Target, a bacterial plasmid stabilization protein: MKHIIVHSEAELELWQAVEYYEAKRVGLGLNLEQEVSHALADIQEAPDRWPKRSYGTICRLLRRFPYAIYYLEVQDVTWVVAVAHTSRRPYYWRNRMKSNI

Starting antibody Fv: VH: EVKLEESGGGLVQPGGSMKLSCVASRFDFEDYAMNWVRQSPEKGLEWVAQIRPKHPGPATHYAESVKGRFTISRDDSKSSVYLQMNNLRAEDTGIYYCTGNSFRNWGQGTLVTVSA VL: DIVMTQAAPSVPVTPGESVSISCRSSKSLLRLLGLNGLYWFLQRPGQSPQLLIYRASDRASGVPDRFSGSGSGTAFTLRISRVEAEDVGVYYCMQMKRPPRTFGAGTKLELK

Co-folded model of the target and the binder:
């Protein structure tokens, strides 16, 4: 089973989103966490299933939230570089890849 | 890398008002949540307020001890965050830091002294 | 609010020794992804806080590998091997699980 490594800025994006939705309604932030967890499990099982994007990344849109997971498959590791709100500038996260790619 | 610089601290009487400023050296500032954290000998480090970025949606949040008296705001065109402090009390005395959403970058702090 | 407890207000140490600093939370800081919302800071005399460890065990950029974090859930440890004079200061833990952000009271590392 491939290991998941989450870039610190991607994790922070997730936590900020979770906090935002939890403030809207109790439990909504947990729903976001659960959907991300399920999406990551799906990615581990079939990493090439989703659309390819620039910089070698793959993009997995979430079903119930306006977020996408951007990730790379490097050797035996799934590297999550962004948990990005769909309204943000495309590839705003590209500099996160400088030190590793 | 973000450099943060606080200003606006000083001596103020109880019941008075003061506005703190923090300037960031980061052009993507508008996407960045900002926090104020204060430090006193009695209470140590205490989170005070946060202002969220445009996404997922703007919001302000406050510690219960300052709610109704303090207002956090931002001017993204100036890469700045502010803390308006009204009805100041002796327990508000401390060093006020601004810091980003990752808590990696902190300013030097600005001293606020509330004393008669 | 999640209460962060650092039971030791100070820890004396001789340079070259190893030391551990403990932090406990009133609620689990573990999230569904197996990541802990626990941060460690060092504040040296006269300086602002410096992030050392995030996610309980990840070193921040530029932090020497003699600093390491461990623990999960409600109990966490910061370990400093081969303590140096520049490590003197106050160490704080902070939770990032749920607002409001809360800090421990700090543990002062003192040279003997």

The site centers on a target helix running through Ser8, Glu11, Leu12, Trp15, Gln16, Glu19 and Tyr20. It extends to the strand at Val6, a second helix bearing Glu33, Val36 and Leu40, and the segment from His85 to Arg89. Antibody residues are marked HC (heavy chain) or LC (light chain) and numbered sequentially along each chain; unmarked residues belong to the target. All structures and binding outcomes are computed, not measured. Each variant is compared with the baseline, the best design up to that point.

## Variant 1

LC Leu32Phe enlarges a CDR-L1 residue that rests against Glu33. Its predicted effect on binding is neutral, and the baseline stands. The ring also reaches Leu14, Val36, Ser37 and Leu40, so broader contact alone appears insufficient here.

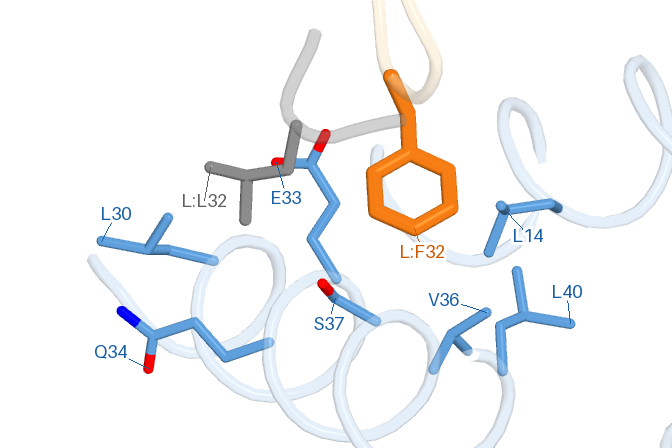
LC Leu32Phe near Leu14, Glu33, Val36 and Leu40, with the old side chain gray, the new one orange and target residues blue. These views use one predicted model apiece and draw its polar contacts as dashes; the description keeps to bonds found in a majority of the models.

## Variant 2

LC Pro99Phe replaces a CDR-L3 proline lying against Glu19. In the model, the change seems to help binding and is carried forward. The phenylalanine meets the same residue, perhaps covering more of its aliphatic stem, although no new partner explains the gain.

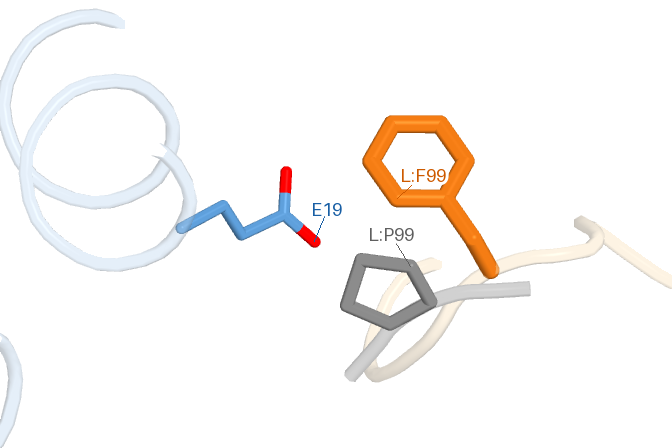
LC Pro99Phe beside Glu19.

## Variant 3

LC Arg31Tyr and LC Arg101Asp are combined. LC Arg31 pairs with Glu11 and lies on Trp15, while LC Arg101 forms a salt bridge with Glu19. With both in place, predicted engagement is far worse than the baseline's, and neither is kept. No reliable pose emerges. Removing positive charges and adding a negative one plausibly clashes with this acidic helix, but the individual contributions are unresolved.

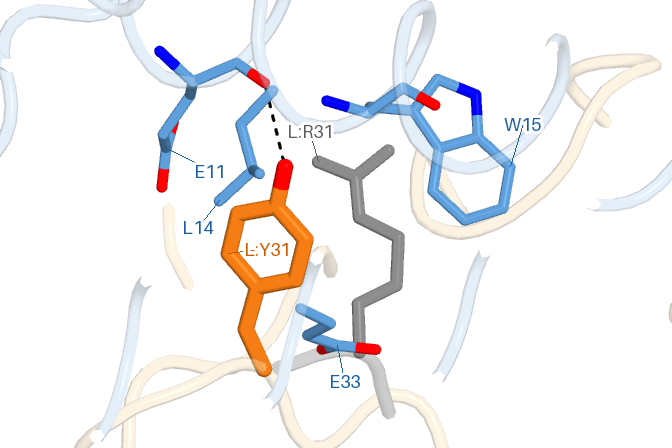
LC Arg31Tyr with Glu11, Leu14, Trp15 and Glu33.

## Variant 4

LC Arg101Gly alone removes the side chain paired with Glu19. Carrying it, the antibody is expected to bind far more weakly than the baseline, which stands. Glycine makes no stable contact, and the LC Arg31–Glu11 bridge and LC Lys97 packing on Trp15 also disappear. The arginine may therefore position the surrounding loops as well as supply charge.

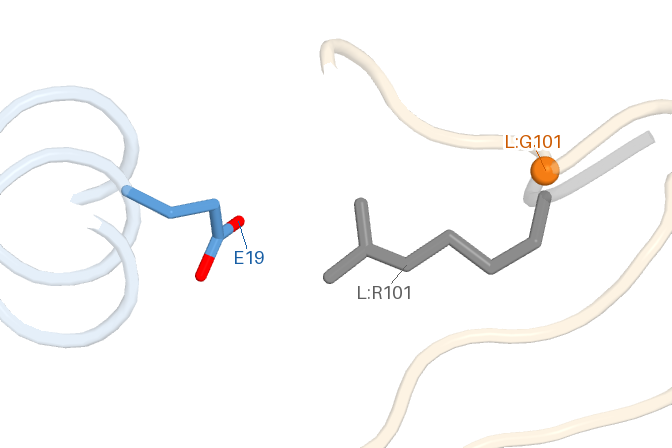
LC Arg101Gly beside Glu19.

## Variant 5

HC Glu30Ala removes a CDR-H1 carboxylate that bridges to Arg89. Following the change, the modelled complex is about equally stable, so the baseline remains. Alanine has no persistent target contact, suggesting that this ion pair contributes little, perhaps because water competes for it.

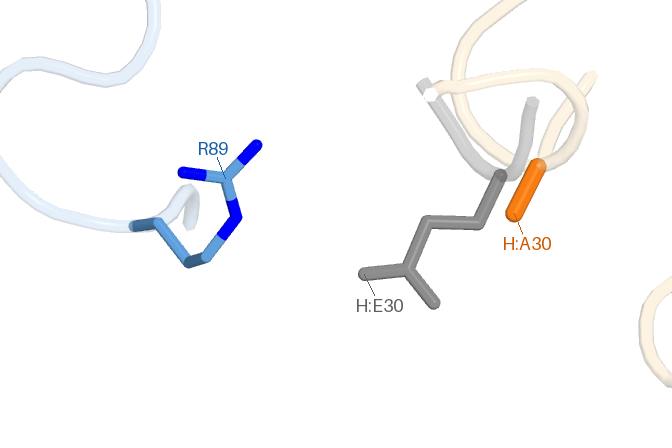
HC Glu30Ala beside Arg89.

## Variant 6

HC Tyr32Trp enlarges a ring that only grazes Glu9. The computed effect is neutral, and the change is not adopted. Tryptophan finds no lasting contact, so the added bulk probably goes unused.

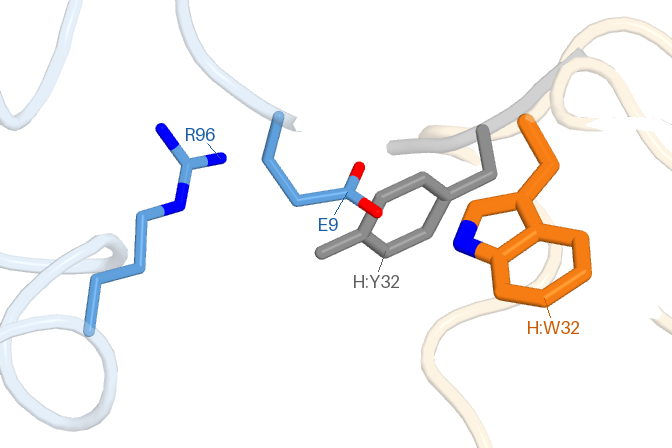
HC Tyr32Trp with Glu9 and Arg96.

## Variant 7

HC Glu30Asp and LC Arg101Tyr alter the partners of Arg89 and Glu19, respectively. The pair seems to hurt predicted binding and is dropped. The aspartate keeps its salt bridge and HC Arg52 gains packing on Gln16, but the tyrosine only brushes Glu19. Given variants 4 and 5, the lost arginine is the likelier cause.

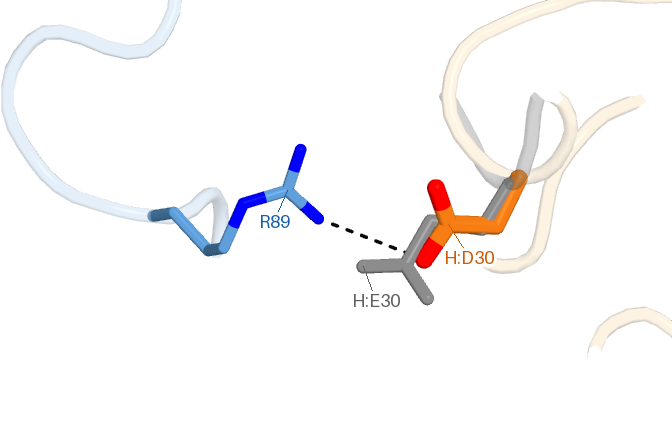
HC Glu30Asp beside Arg89.

## Variant 8

LC Arg101Gln puts a neutral amide in place of the charge facing Glu19. With it, the target is predicted to be engaged worse than by the baseline, which is retained. Glutamine only skims Trp15. New backbone hydrogen bonds, from HC Asp31 to Arg88 and LC Lys97 to Trp15, apparently cannot make up for the salt bridge.

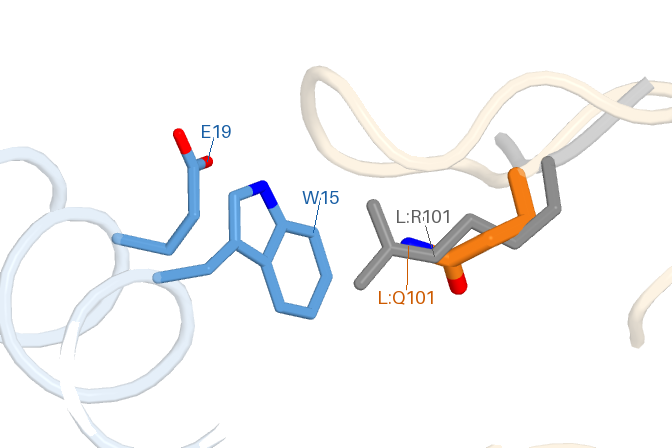
LC Arg101Gln with Trp15 and Glu19.

## Variant 9

LC Leu35Tyr replaces a CDR-L1 leucine that contacts Glu11. Carrying it, the antibody is a stronger predicted binder and becomes the baseline. Tyrosine keeps that contact, packs against Val6 and hydrogen-bonds to its backbone, while LC Arg55 gains contact with Ser8. A long ring with a hydroxyl tip likely suits this gap between helix and strand.

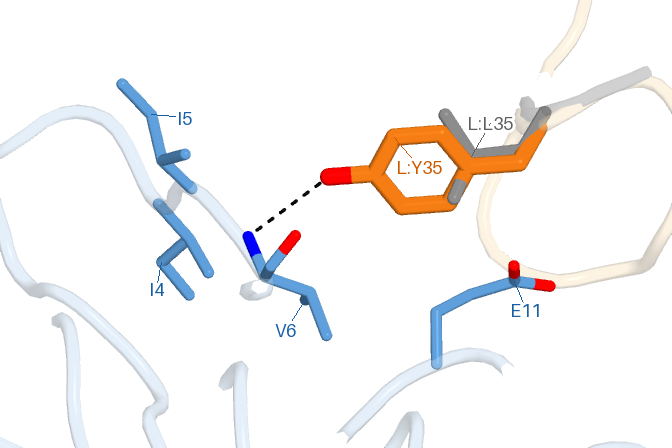
LC Leu35Tyr with Ile4, Ile5, Val6 and Glu11.

## Variant 10

HC Arg52Leu accompanies LC Lys97Arg. HC Arg52 hydrogen-bonds to the Gln16 backbone and pairs with Glu19; LC Lys97 lies on Trp15. Following these changes, the complex is computed to be more stable, and both are carried forward.

The leucine packs against Gln16 and Tyr20, HC Ala59 also meets Tyr20, and the new arginine stays on Trp15. LC Leu32 loses contact with Glu33. Nonpolar burial around Tyr20 or guanidinium stacking on the indole could explain the gain, but neither change is tested alone.

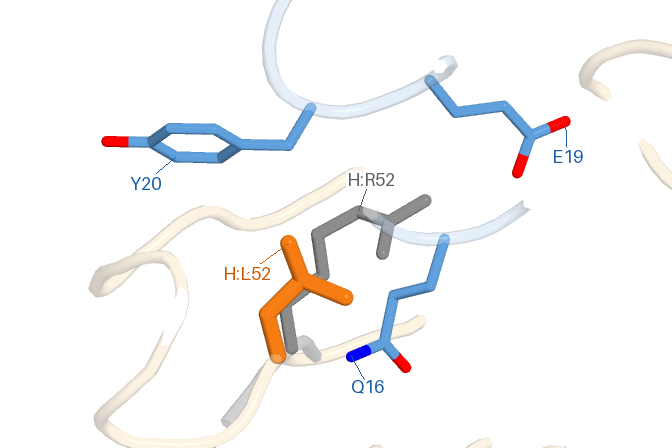
HC Arg52Leu with Gln16, Glu19 and Tyr20.

## Variant 11

HC Pro53Gln replaces a CDR-H2 proline resting on Gln16. Against the baseline, the predicted effect is neutral, and proline stays. The glutamine hydrogen-bonds to Gln16 while HC Asn101 ceases to, which looks like an even exchange.

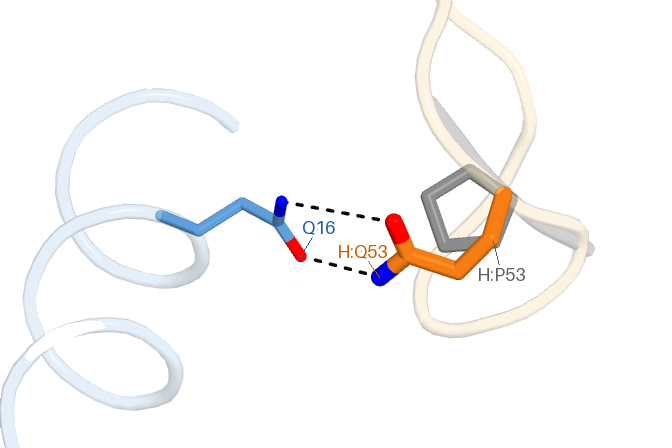
HC Pro53Gln beside Gln16.

## Variant 12

LC Leu32Val shortens a residue now contacting Leu14 and Val36. This seems not to matter for modelled binding and is not kept. Valine settles against Glu33, and LC Leu33 picks up Leu14, possibly compensating.

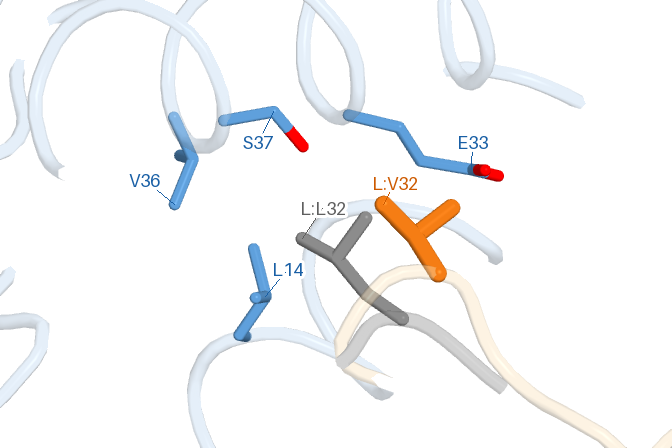
LC Leu32Val with Leu14, Glu33, Val36 and Ser37.

## Variant 13

LC Leu32Phe returns, with LC Met96Ile. The leucine contacts Leu14 and Val36, and the methionine lightly touches Leu12 and Trp15. With both changes, predicted engagement matches the baseline, which stands. Phenylalanine adds Trp15 and Glu33, and the isoleucine makes a backbone hydrogen bond with Trp15. Loss of the HC Asn101–Gln16 bond may offset these gains.

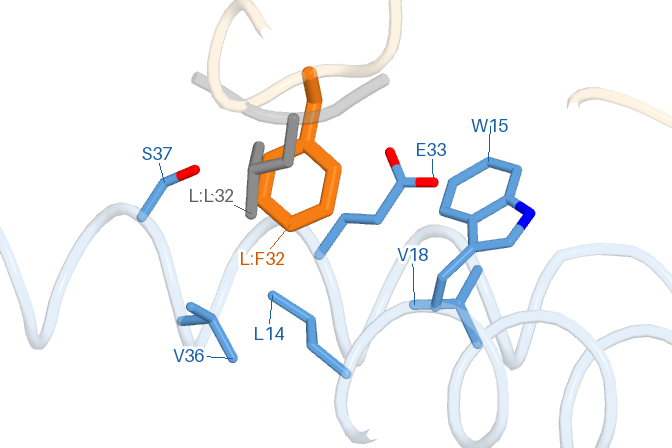
LC Leu32Phe with Leu14, Trp15, Glu33 and Val36.

## Variant 14

LC Arg55Lys alters a CDR-L2 residue that hydrogen-bonds to the Val6 backbone and packs against Ser8 and Glu11. Carrying it, the antibody is predicted to bind far more weakly, so arginine is retained. Lysine packs and pairs with Glu11 but loses Val6 and Ser8.

The HC Asn101–Gln16 and LC Arg31–Glu11 links also break, while HC Tyr32 and HC Ala33 find Glu9 and Gln16. Charge alone seems inadequate; the longer, planar guanidinium probably holds the pose.

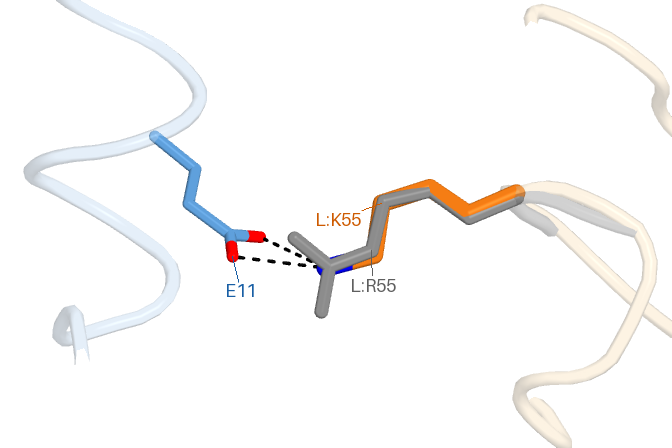
LC Arg55Lys beside Glu11, with the old binder superimposed on the new pose.

## Variant 15

LC Met96Ile alone replaces the methionine that grazes Leu12 and Trp15. Following it, the modelled complex is less stable, and the change is dropped. Isoleucine brushes Leu12 and Glu19, LC Leu32 shifts from Leu14 and Val36 to Glu33, and LC Arg55 replaces LC Arg31 in the bridge to Glu11. This rearrangement may be the cost, though variant 13 tolerates the same isoleucine.

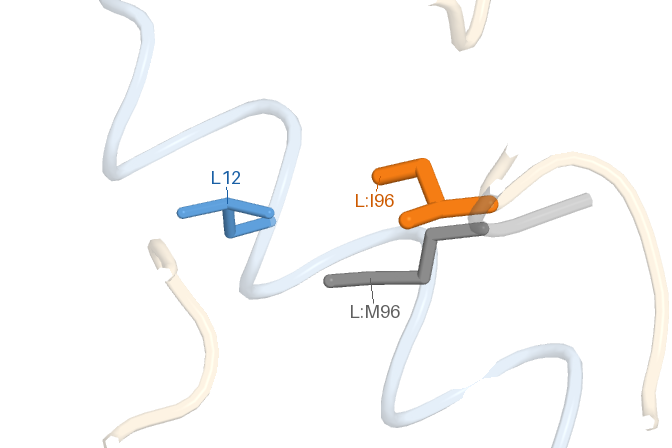
LC Met96Ile beside Leu12.

## Variant 16

HC Ala59Ser adds a hydroxyl to a residue packed against Tyr20. The predicted effect is neutral, leaving the baseline unchanged. Serine touches the ring only lightly, suggesting that close packing here is dispensable.

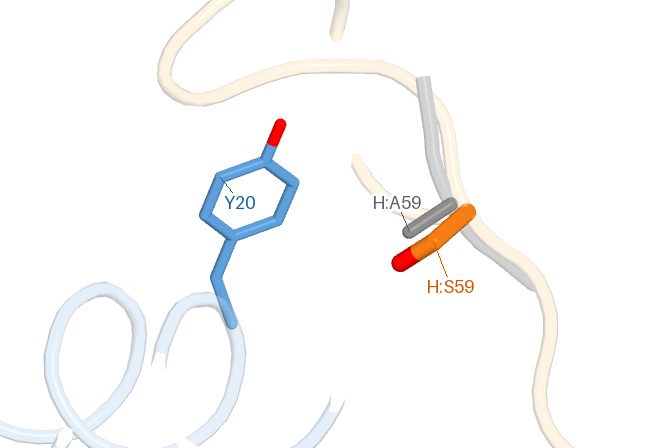
HC Ala59Ser beside Tyr20.

## Variant 17

HC Tyr32His shrinks the ring at the fringe of Glu9. The change seems immaterial to computed binding and is not adopted. Histidine, like tryptophan, makes no sustained contact, consistent with a peripheral position.

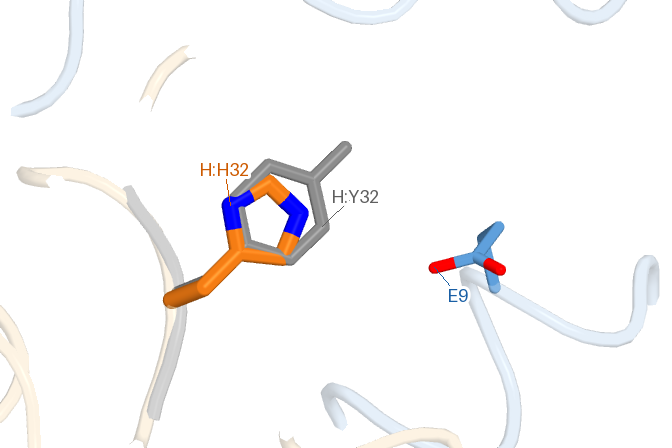
HC Tyr32His beside Glu9.

## Variant 18

HC Pro53Gln and LC Met96Ile combine changes at the proline on Gln16 and the methionine near Leu12 and Trp15. With both, the target is predicted to be engaged as well as by the baseline, and neither is kept. Glutamine again takes over the Gln16 bond from HC Asn101, and isoleucine grazes Trp15. LC Leu32 keeps its packing and adds Glu33, which may explain why the penalty of variant 15 is absent.

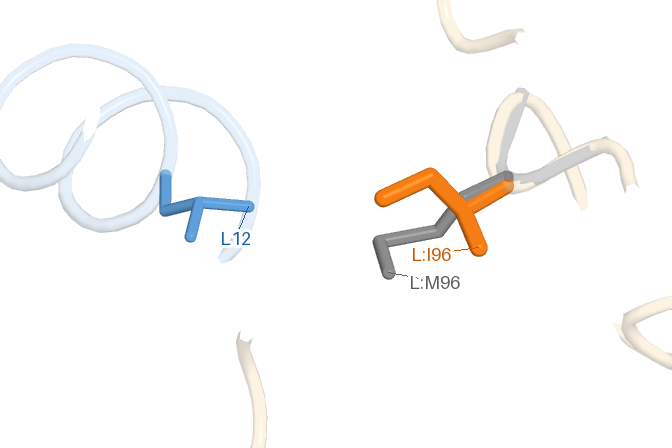
LC Met96Ile beside Leu12.

## Final design and target preferences

The best design is variant 10, carrying HC Arg52Leu and LC Leu35Tyr, LC Lys97Arg and LC Pro99Phe. Its interface is modelled with confidence, and its predicted binding is far better than that of the start.

Final sequence: VH: EVKLEESGGGLVQPGGSMKLSCVASRFDFEDYAMNWVRQSPEKGLEWVAQILPKHPGPATHYAESVKGRFTISRDDSKSSVYLQMNNLRAEDTGIYYCTGNSFRNWGQGTLVTVSA VL: DIVMTQAAPSVPVTPGESVSISCRSSKSLLRLLGYNGLYWFLQRPGQSPQLLIYRASDRASGVPDRFSGSGSGTAFTLRISRVEAEDVGVYYCMQMRRFPRTFGAGTKLELK

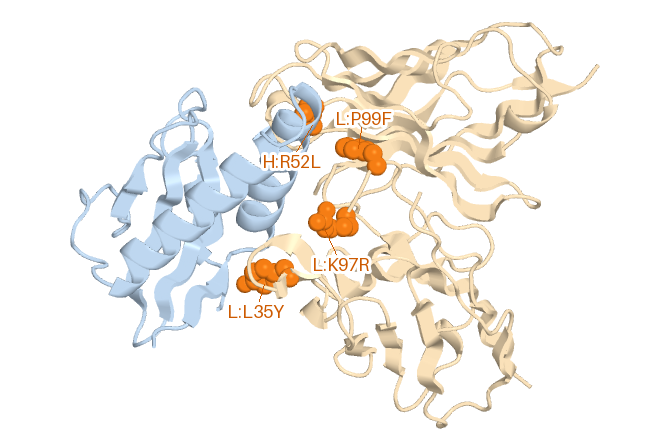
The final complex, with the target pale blue, the binder pale orange and side chains that differ from the start as orange spheres.

The predictions favor arginine at LC 101, paired with Glu19, and at LC 55, reaching the Val6 backbone. Around these anchors they favor tyrosine at LC 35, spanning Val6 and Glu11, and phenylalanine at LC 99, against Glu19. Leucine at HC 52, on Gln16 and Tyr20, and arginine at LC 97, on Trp15, are supported as a pair.

The final model also uses LC Arg31 at Glu11 and Trp15, HC Asn101 at Leu12 and Gln16, HC His55 against His85, Ser87 and Arg88, and HC Asp28 and HC Asp31 against the basic loop. None of these is varied alone. HC 30, 32, 53 and 59 and LC 32 tolerate the substitutions tried without predicted gain.

The predictions argue against a neutral or acidic residue at LC 101, lysine at LC 55, and isoleucine at LC 96 as a lone change. They also give little reason to add bulk at the periphery or to trade one hydrogen bond for another.